# Nanobody variants against bacterial endoribonuclease YbeY

Target, YbeY: MSDADGSVEALVRCGIEATLRIEGALAPDVEVGVLVTDDDGIRKLSREYRGIDAPTDVLAFAMRDGVDADLNPEMLGDVVISTETAQRQADERGHPVEDEMGLLAVHATLHLLGYDHDDDSAGDLMEARQTAILAALKASDEWDACVAHGREVDRVVGRGE

Starting nanobody, numbered sequentially along the chain: EVQLLESGGGLVQPGGSLRLSCAASGRTLSIVYMGWFRQAPGKGREFVATIMVVGALTYYGDSVKGRFTISRDNSKNTAYLQMNSLRAEDTAVYYCAAYEPKPSSSWGIDFEIYWGQGTQVTVSS

The two are predicted to dock like this:
Amino acid sequence: MSDADGSVEALVRCGIEATLRIEGALAPDVEVGVLVTDDDGIRKLSREYRGIDAPTDVLAFAMRDGVDADLNPEMLGDVVISTETAQRQADERGHPVEDEMGLLAVHATLHLLGYDHDDDSAGDLMEARQTAILAALKASDEWDACVAHGREVDRVVGRGE
Amino acid sequence: EVQLLESGGGLVQPGGSLRLSCAASGRTLSIVYMGWFRQAPGKGREFVATIMVVGALTYYGDSVKGRFTISRDNSKNTAYLQMNSLRAEDTAVYYCAAYEPKPSSSWGIDFEIYWGQGTQVTVSS
């Protein structure tokens, strides 16, 4: 496991929590797991659990969607992110990978909150909400604070950026 | 069709320990989470613990944090619940649960949950 995985996990977790706060879903007992991996790792998960044998940037395992949501209301689920795909997407879009991680964190969090479940025009609605949240994060110092936190993790484990 | 077989329940004194096992068979390659719930007489079903099969991420109900530990044997599709410092309030039928994924979007995953038949844990003083 790379030392950079801890830094990415911290950044992603910060973005998830900020998104939950903006969505009014953050509470002391709410839990989300973060798993940082590469293209090979996420491809295996996509193949195994979605039947799609290809890498993707993020997978969201939404535990609150289903028959037993009331039995486990604290656990939203898990987010799995490929650092390799995220880096390529950041390079293609011409911005820092931290900003791409923020997009993925917001996107995955909305999925955990069930936005895909409202799917009469689900893709368009989710994208509109995602855009609004990203704009709110950029307008405040909250995303800057998340990035600074991730850099503190890098400095502690011997990688400064 | 996932089938779950619990074992390890029984009678134990307060402060004692038990280890529950849940063996999954059938279409076990698709299971994302395994976990434990419990139901005491006259109460609803309560979340105890869950483990993500990949990455070994673990989650616990507030009433059992620090006393119970969930773990998994990667080679056997088996989850374990180590229960320490048992109390009378832990008396319940313990149910194993397995979460099978159902894709919901291009990268989102929802679940269907399969339940075991339950194993009785009795903490008597």

All structures and binding effects below were computed, not measured.

## Mutant 1

Thr50→Trp in CDR2 was expected to reduce affinity. The threonine had rested against target Met75, and the mutant could not be placed reliably. A bulky indole may not fit beside that target loop. The starting design remained the reference.

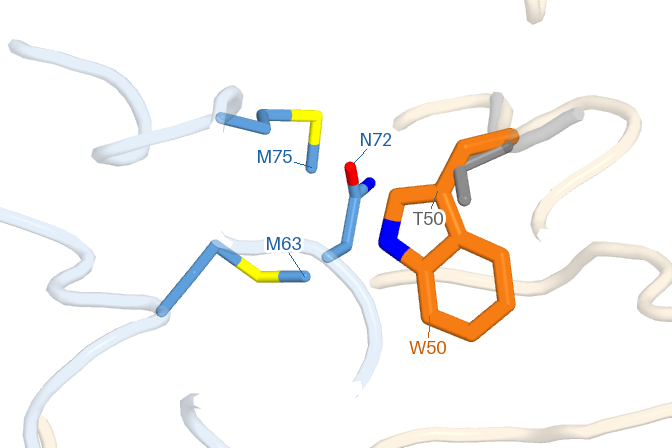
Thr50→Trp near target Met63, Asn72 and Met75, with the old side chain gray, the new one orange and target residues blue. Each close-up shows one of several predicted models, with close polar atoms joined by dashes; the text follows the consensus of the predictions, so the two can differ.

## Mutant 2

Tyr59→Val in CDR2 left predicted affinity about the same and was not kept. The tyrosine had touched target Glu31 and Met75 and hydrogen-bonded to Asp78; valine retained only Met75. Other contacts rearranged, with binder Phe47 trading target Asn72 for Glu31 and binder Val54 reaching target Glu48 and Tyr49, perhaps offsetting the loss.

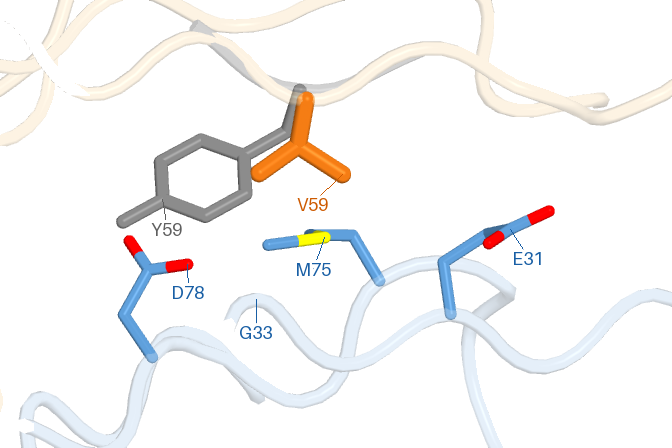
Tyr59→Val near target Glu31, Met75 and Asp78, with the old binder laid onto the new pose.

## Mutant 3

Trp107→Pro + Ile113→Asp, both in CDR3, was expected to hurt, and the reference stood. Trp107 had nestled among target residues including Leu59, His107 and His111, hydrogen-bonding to His107 and the Ala60 backbone. Ile113 had lain against target Asp68, where another carboxylate might be repelled. No dependable pose emerged to separate the effects.

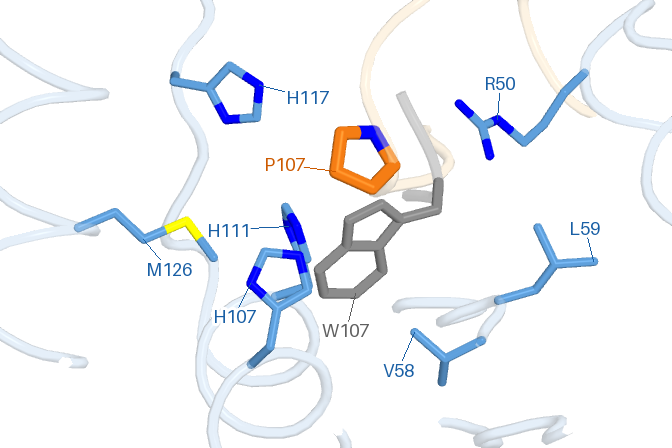
Trp107→Pro near target Val58, Leu59, His107 and His111.

## Mutant 4

Tyr59→Leu + Trp107→Ile was also expected to reduce affinity and was set aside. Both replacements were hydrophobic, but neither side chain could supply the former hydrogen bonds, from Tyr59 to target Asp78 and from Trp107 to target His107. With the pose uncertain, the cause remained unresolved.

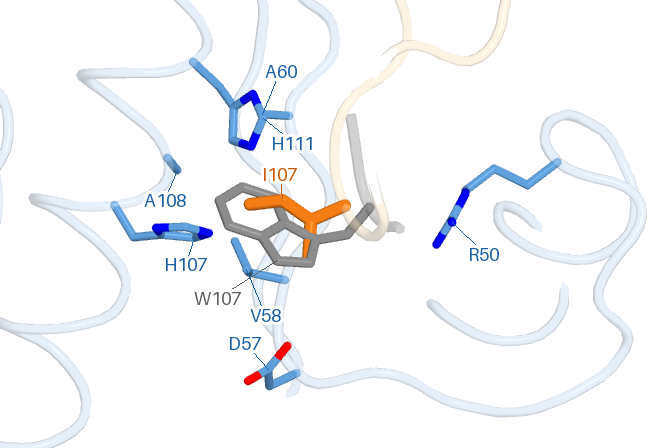
Trp107→Ile near target Val58, Ala60, His107 and His111.

## Mutant 5

Gly108→Val in CDR3 was expected to enhance affinity and became the reference. Glycine had only grazed target Arg50, Ala60 and His111, whereas valine sat against the helical His111. Filling that space with a small nonpolar group probably outweighed binder Leu57 losing contact with target Gly33.

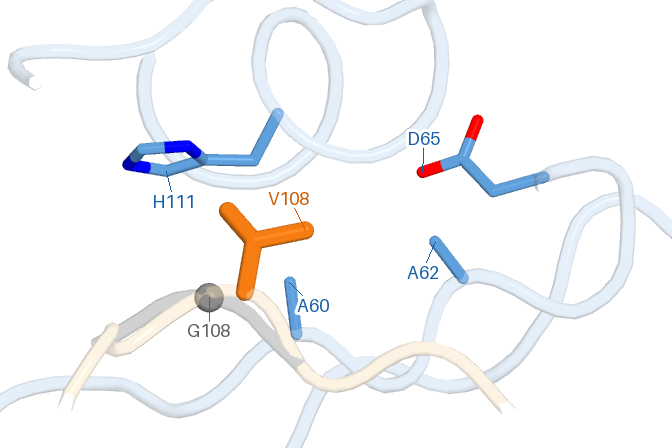
Gly108→Val near target Ala60, Ala62 and His111.

## Mutant 6

Tyr99→Asp + Trp107→Pro in CDR3 was expected to hurt greatly and was discarded. Tyr99 had covered target Met63, and Trp107 had contacted target Leu59, His107 and His111. A charge beside the nonpolar methionine could have been costly, but neither change was isolated, and no trustworthy pose was obtained.

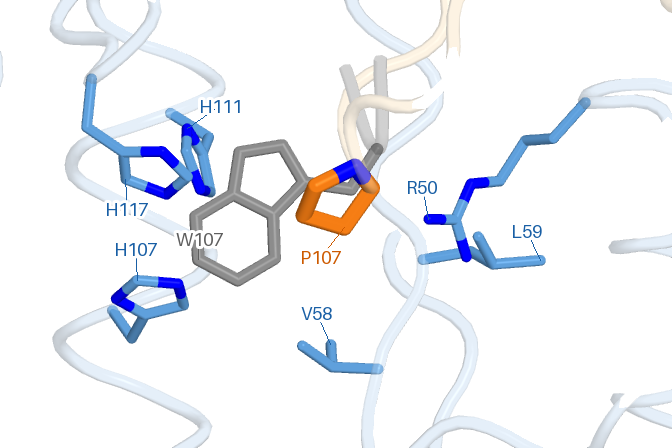
Trp107→Pro near target Leu59, His107 and His111.

## Mutant 7

Tyr59→Arg + Trp107→Pro was expected to help, and both changes entered the reference. Where tyrosine had hydrogen-bonded to target Asp78, arginine formed salt bridges with target Glu31 and Asp78, bonded to the Gly77 backbone and still touched Met75. Binder Phe47 also reached Met75.

Pro107 gave up the tryptophan's side-chain contacts but kept a backbone bond with target Ala60, so the indole was dispensable in this setting. Matching a positive charge to the acidic patch plausibly helped, although this pair alone could not establish that.

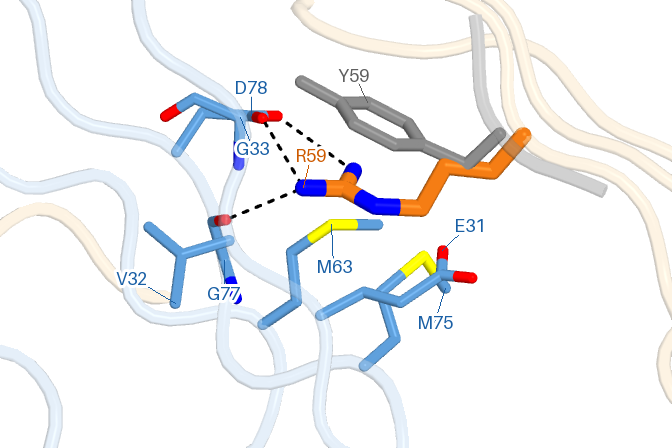
Tyr59→Arg near target Glu31, Met75, Gly77 and Asp78.

## Mutant 8

Leu29→Phe + Ile31→Phe + Asp110→Pro was expected to reduce affinity and was not adopted. In CDR1, Phe29 found no lasting partner where leucine had brushed target Glu48, and Phe31 merely preserved the backbone hydrogen bond to target Tyr49. In CDR3, Asp110 had lain against target Asp65, while proline only skimmed Ala62. Binder Thr50 also lost target Met75. The rings added no contacts, and proline may have constrained the loop unfavorably.

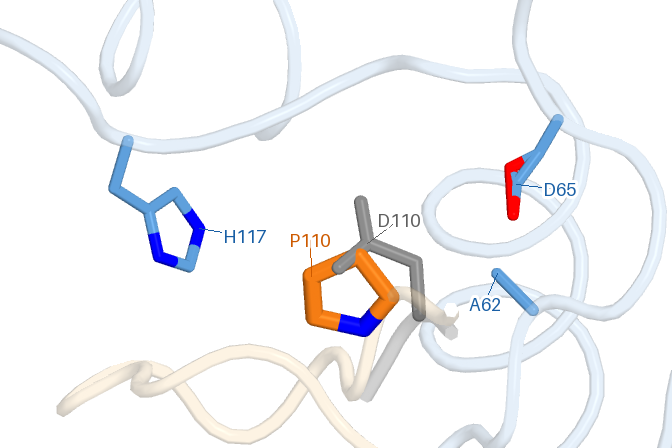
Asp110→Pro near target Ala62, Asp65 and His117.

## Mutant 9

With Ser30→Gly + Val54→Leu, no clear affinity change was predicted, so the reference stayed. CDR1 position 30 remained at the fringe of target Glu48 and Tyr49. In CDR2, leucine extended the valine's contact with target Leu45 along the helix to Glu48 and Tyr49. Binder Leu57 gained target Leu35 while binder Thr50 lost target Met75, and the wider coverage brought no evident benefit.

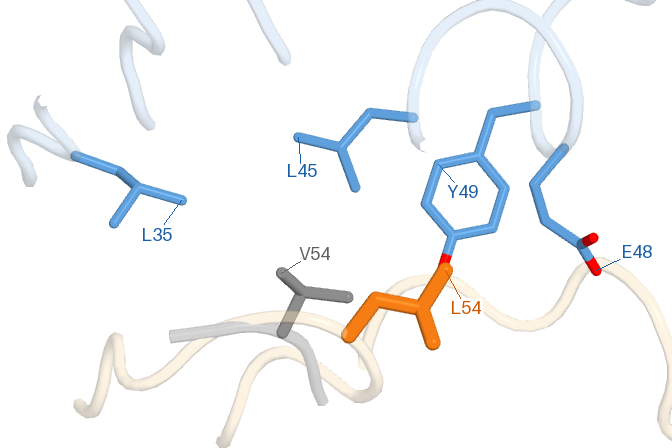
Val54→Leu near target Leu45, Glu48 and Tyr49.

## Mutant 10

Leu57→Arg in CDR2 was expected neither to help nor to hurt, and leucine was retained. Arginine kept the contact with target Gly33 and turned simple packing against Asp78 into a salt bridge. Binder Arg59 already paired with that aspartate, so a further cation may have added little.

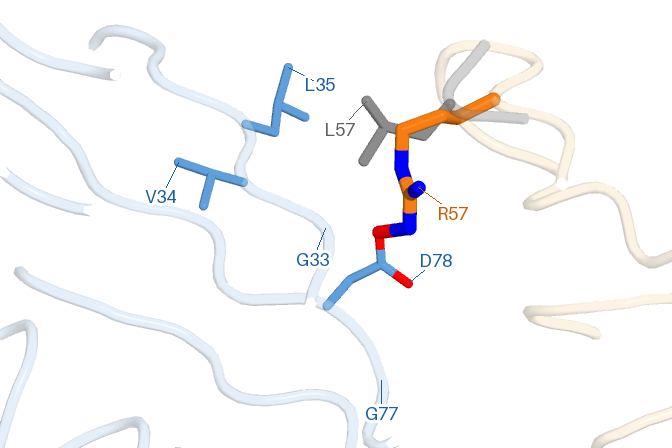
Leu57→Arg near target Gly33, Leu35 and Asp78.

## Mutant 11

Gly55→Leu + Ser106→Asp + Phe111→Leu was expected to enhance affinity and became the reference. In CDR2, Gly55 had hardly reached target Leu35, while leucine lay along the target helix at Gly41, Lys44 and Leu45. In CDR3, Asp106 replaced a backbone hydrogen bond to target Arg50 with a salt bridge. Leu111 kept the phenylalanine's contacts with target Phe61, Ala62 and Met63 and added a backbone bond to Ala62.

The pose also shifted. Binder framework residue Arg45 formed backbone bonds with target Asp70 and Asn72, as did binder Phe47 with Asn72. Meanwhile, binder Thr50, Leu57 and Arg59 lost target Met75, Asp78 and Glu31, respectively. No single change could be credited.

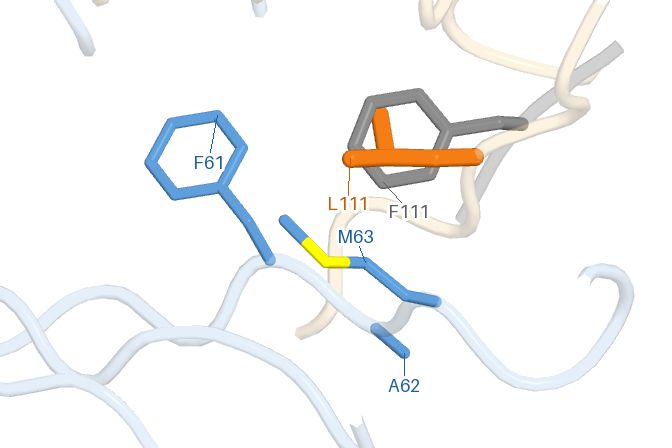
Phe111→Leu near target Phe61, Ala62 and Met63.

## Mutant 12

Arg59→Tyr, restoring the original residue, was expected to hurt, so arginine stayed. The salt bridge with target Asp78 disappeared, and tyrosine held no stable contact. The framework's backbone bonds to target Asp70 and Asn72 were also lost, though binder Phe37 gained contact with Asn72. This isolated change suggested that the charge pair helped hold the shifted pose.

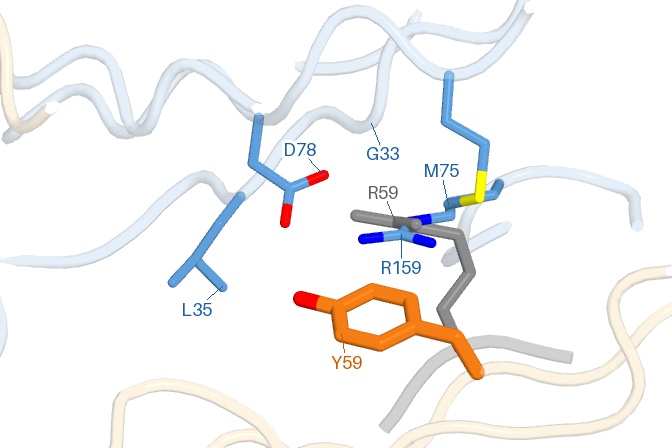
Arg59→Tyr near target Gly33, Met75 and Asp78.

## Mutant 13

Predicted affinity was essentially unchanged by Lys102→Arg in CDR3, which was not kept. Lysine had formed a salt bridge with target Asp65, but arginine found no consistent partner despite its equal charge. Binder Asp106 gained packing against target Arg50, and binder Trp115 lost target Ala69. The lysine's bridge apparently contributed little.

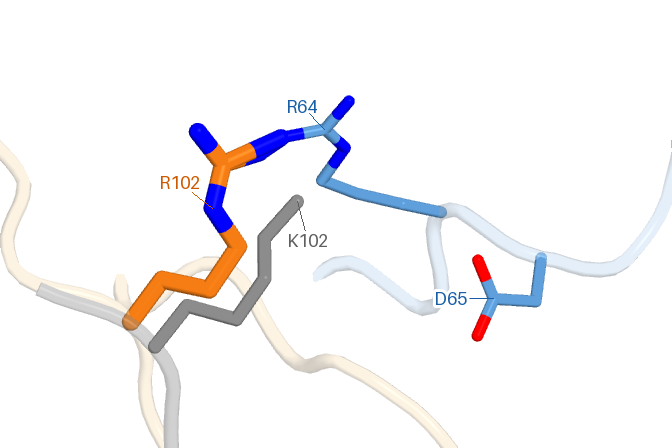
Lys102→Arg near target Arg64 and Asp65.

## Mutant 14

Pro107→Ala was expected to leave affinity much as it was, and proline remained. Alanine only grazed target His111, which proline had leaned against. Binder Val108 gained target Ala60, while binder Asp106 lost its salt bridge to target Arg50. Neither the ring nor that bridge seemed essential.

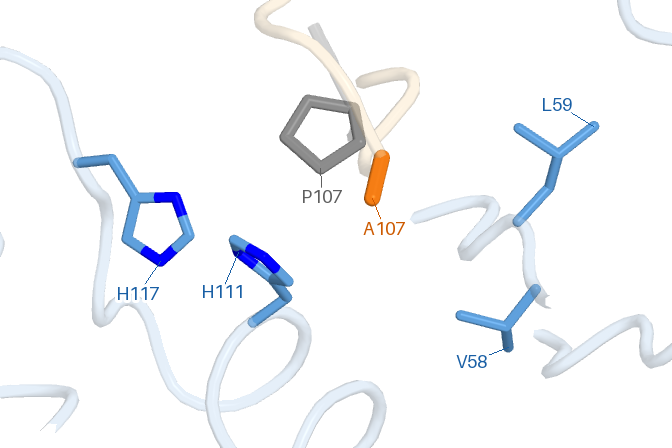
Pro107→Ala near target Val58, Leu59 and His111.

## Mutant 15

Pro107→Gly was expected to reduce affinity and was dropped. Glycine made a backbone bond with target Ala60 but lost the contact with His111. Farther away, binder Arg45 lost its backbone bonds to target Asp70 and Asn72, and binder Phe37 moved from target Leu71 to Asn72. Since alanine had been tolerated, glycine's extra flexibility may have unsettled the loop and the pose.

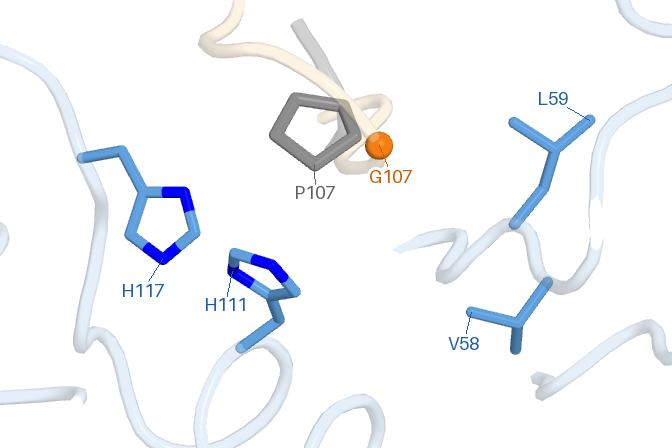
Pro107→Gly near target Val58, Leu59 and His111.

## Final design

Mutant 11 was the best overall, carrying Gly55→Leu + Tyr59→Arg + Ser106→Asp + Trp107→Pro + Gly108→Val + Phe111→Leu. It was expected to bind far better than the starting design, with moderate confidence in the modelled interface.

Final sequence: EVQLLESGGGLVQPGGSLRLSCAASGRTLSIVYMGWFRQAPGKGREFVATIMVVLALTRYGDSVKGRFTISRDNSKNTAYLQMNSLRAEDTAVYYCAAYEPKPSSDPVIDLEIYWGQGTQVTVSS

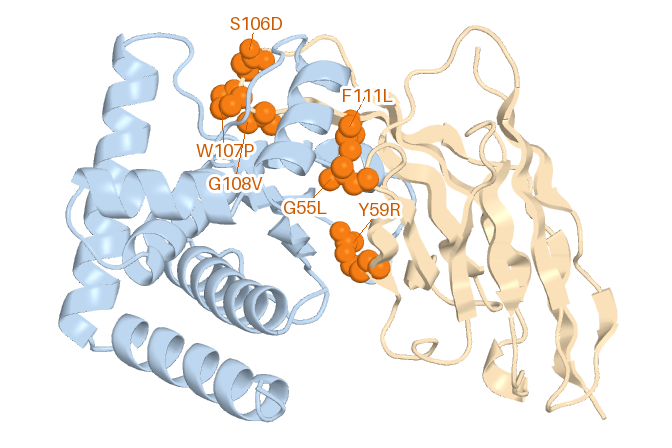
The whole final complex, with the target pale blue, the binder pale orange and side chains differing from the start as orange spheres.

## What YbeY wants from a binder

The predictions favored nonpolar or aromatic cover over target Phe61 and Met63, supplied by binder Val32, Tyr33, Met52, Tyr99, Ile109 and Leu111. Binder Ile109 and Leu111 also made backbone bonds to the target's Ala60–Ala62 strand. Aliphatic side chains at binder positions 54 and 55 covered the target helix around Leu45, while the framework backbone at 45 and 47 held the target's Asp70–Asn72 loop. These features came from the modelled structure and were not tested individually.

Single changes gave the clearest support to arginine at binder position 59, facing target Asp78, and valine at 108, against target His111. Position 107 accepted proline or alanine in the final setting. Asp106 complemented target Arg50, although that bridge appeared dispensable.

The predictions argued against tryptophan at binder position 50 and glycine at 107, and showed no gain from arginine at 57 or 102. Aspartate at 99 or 113, phenylalanine at 29 or 31 and proline at 110 appeared only in combinations expected to hurt, so they warranted caution rather than individual blame.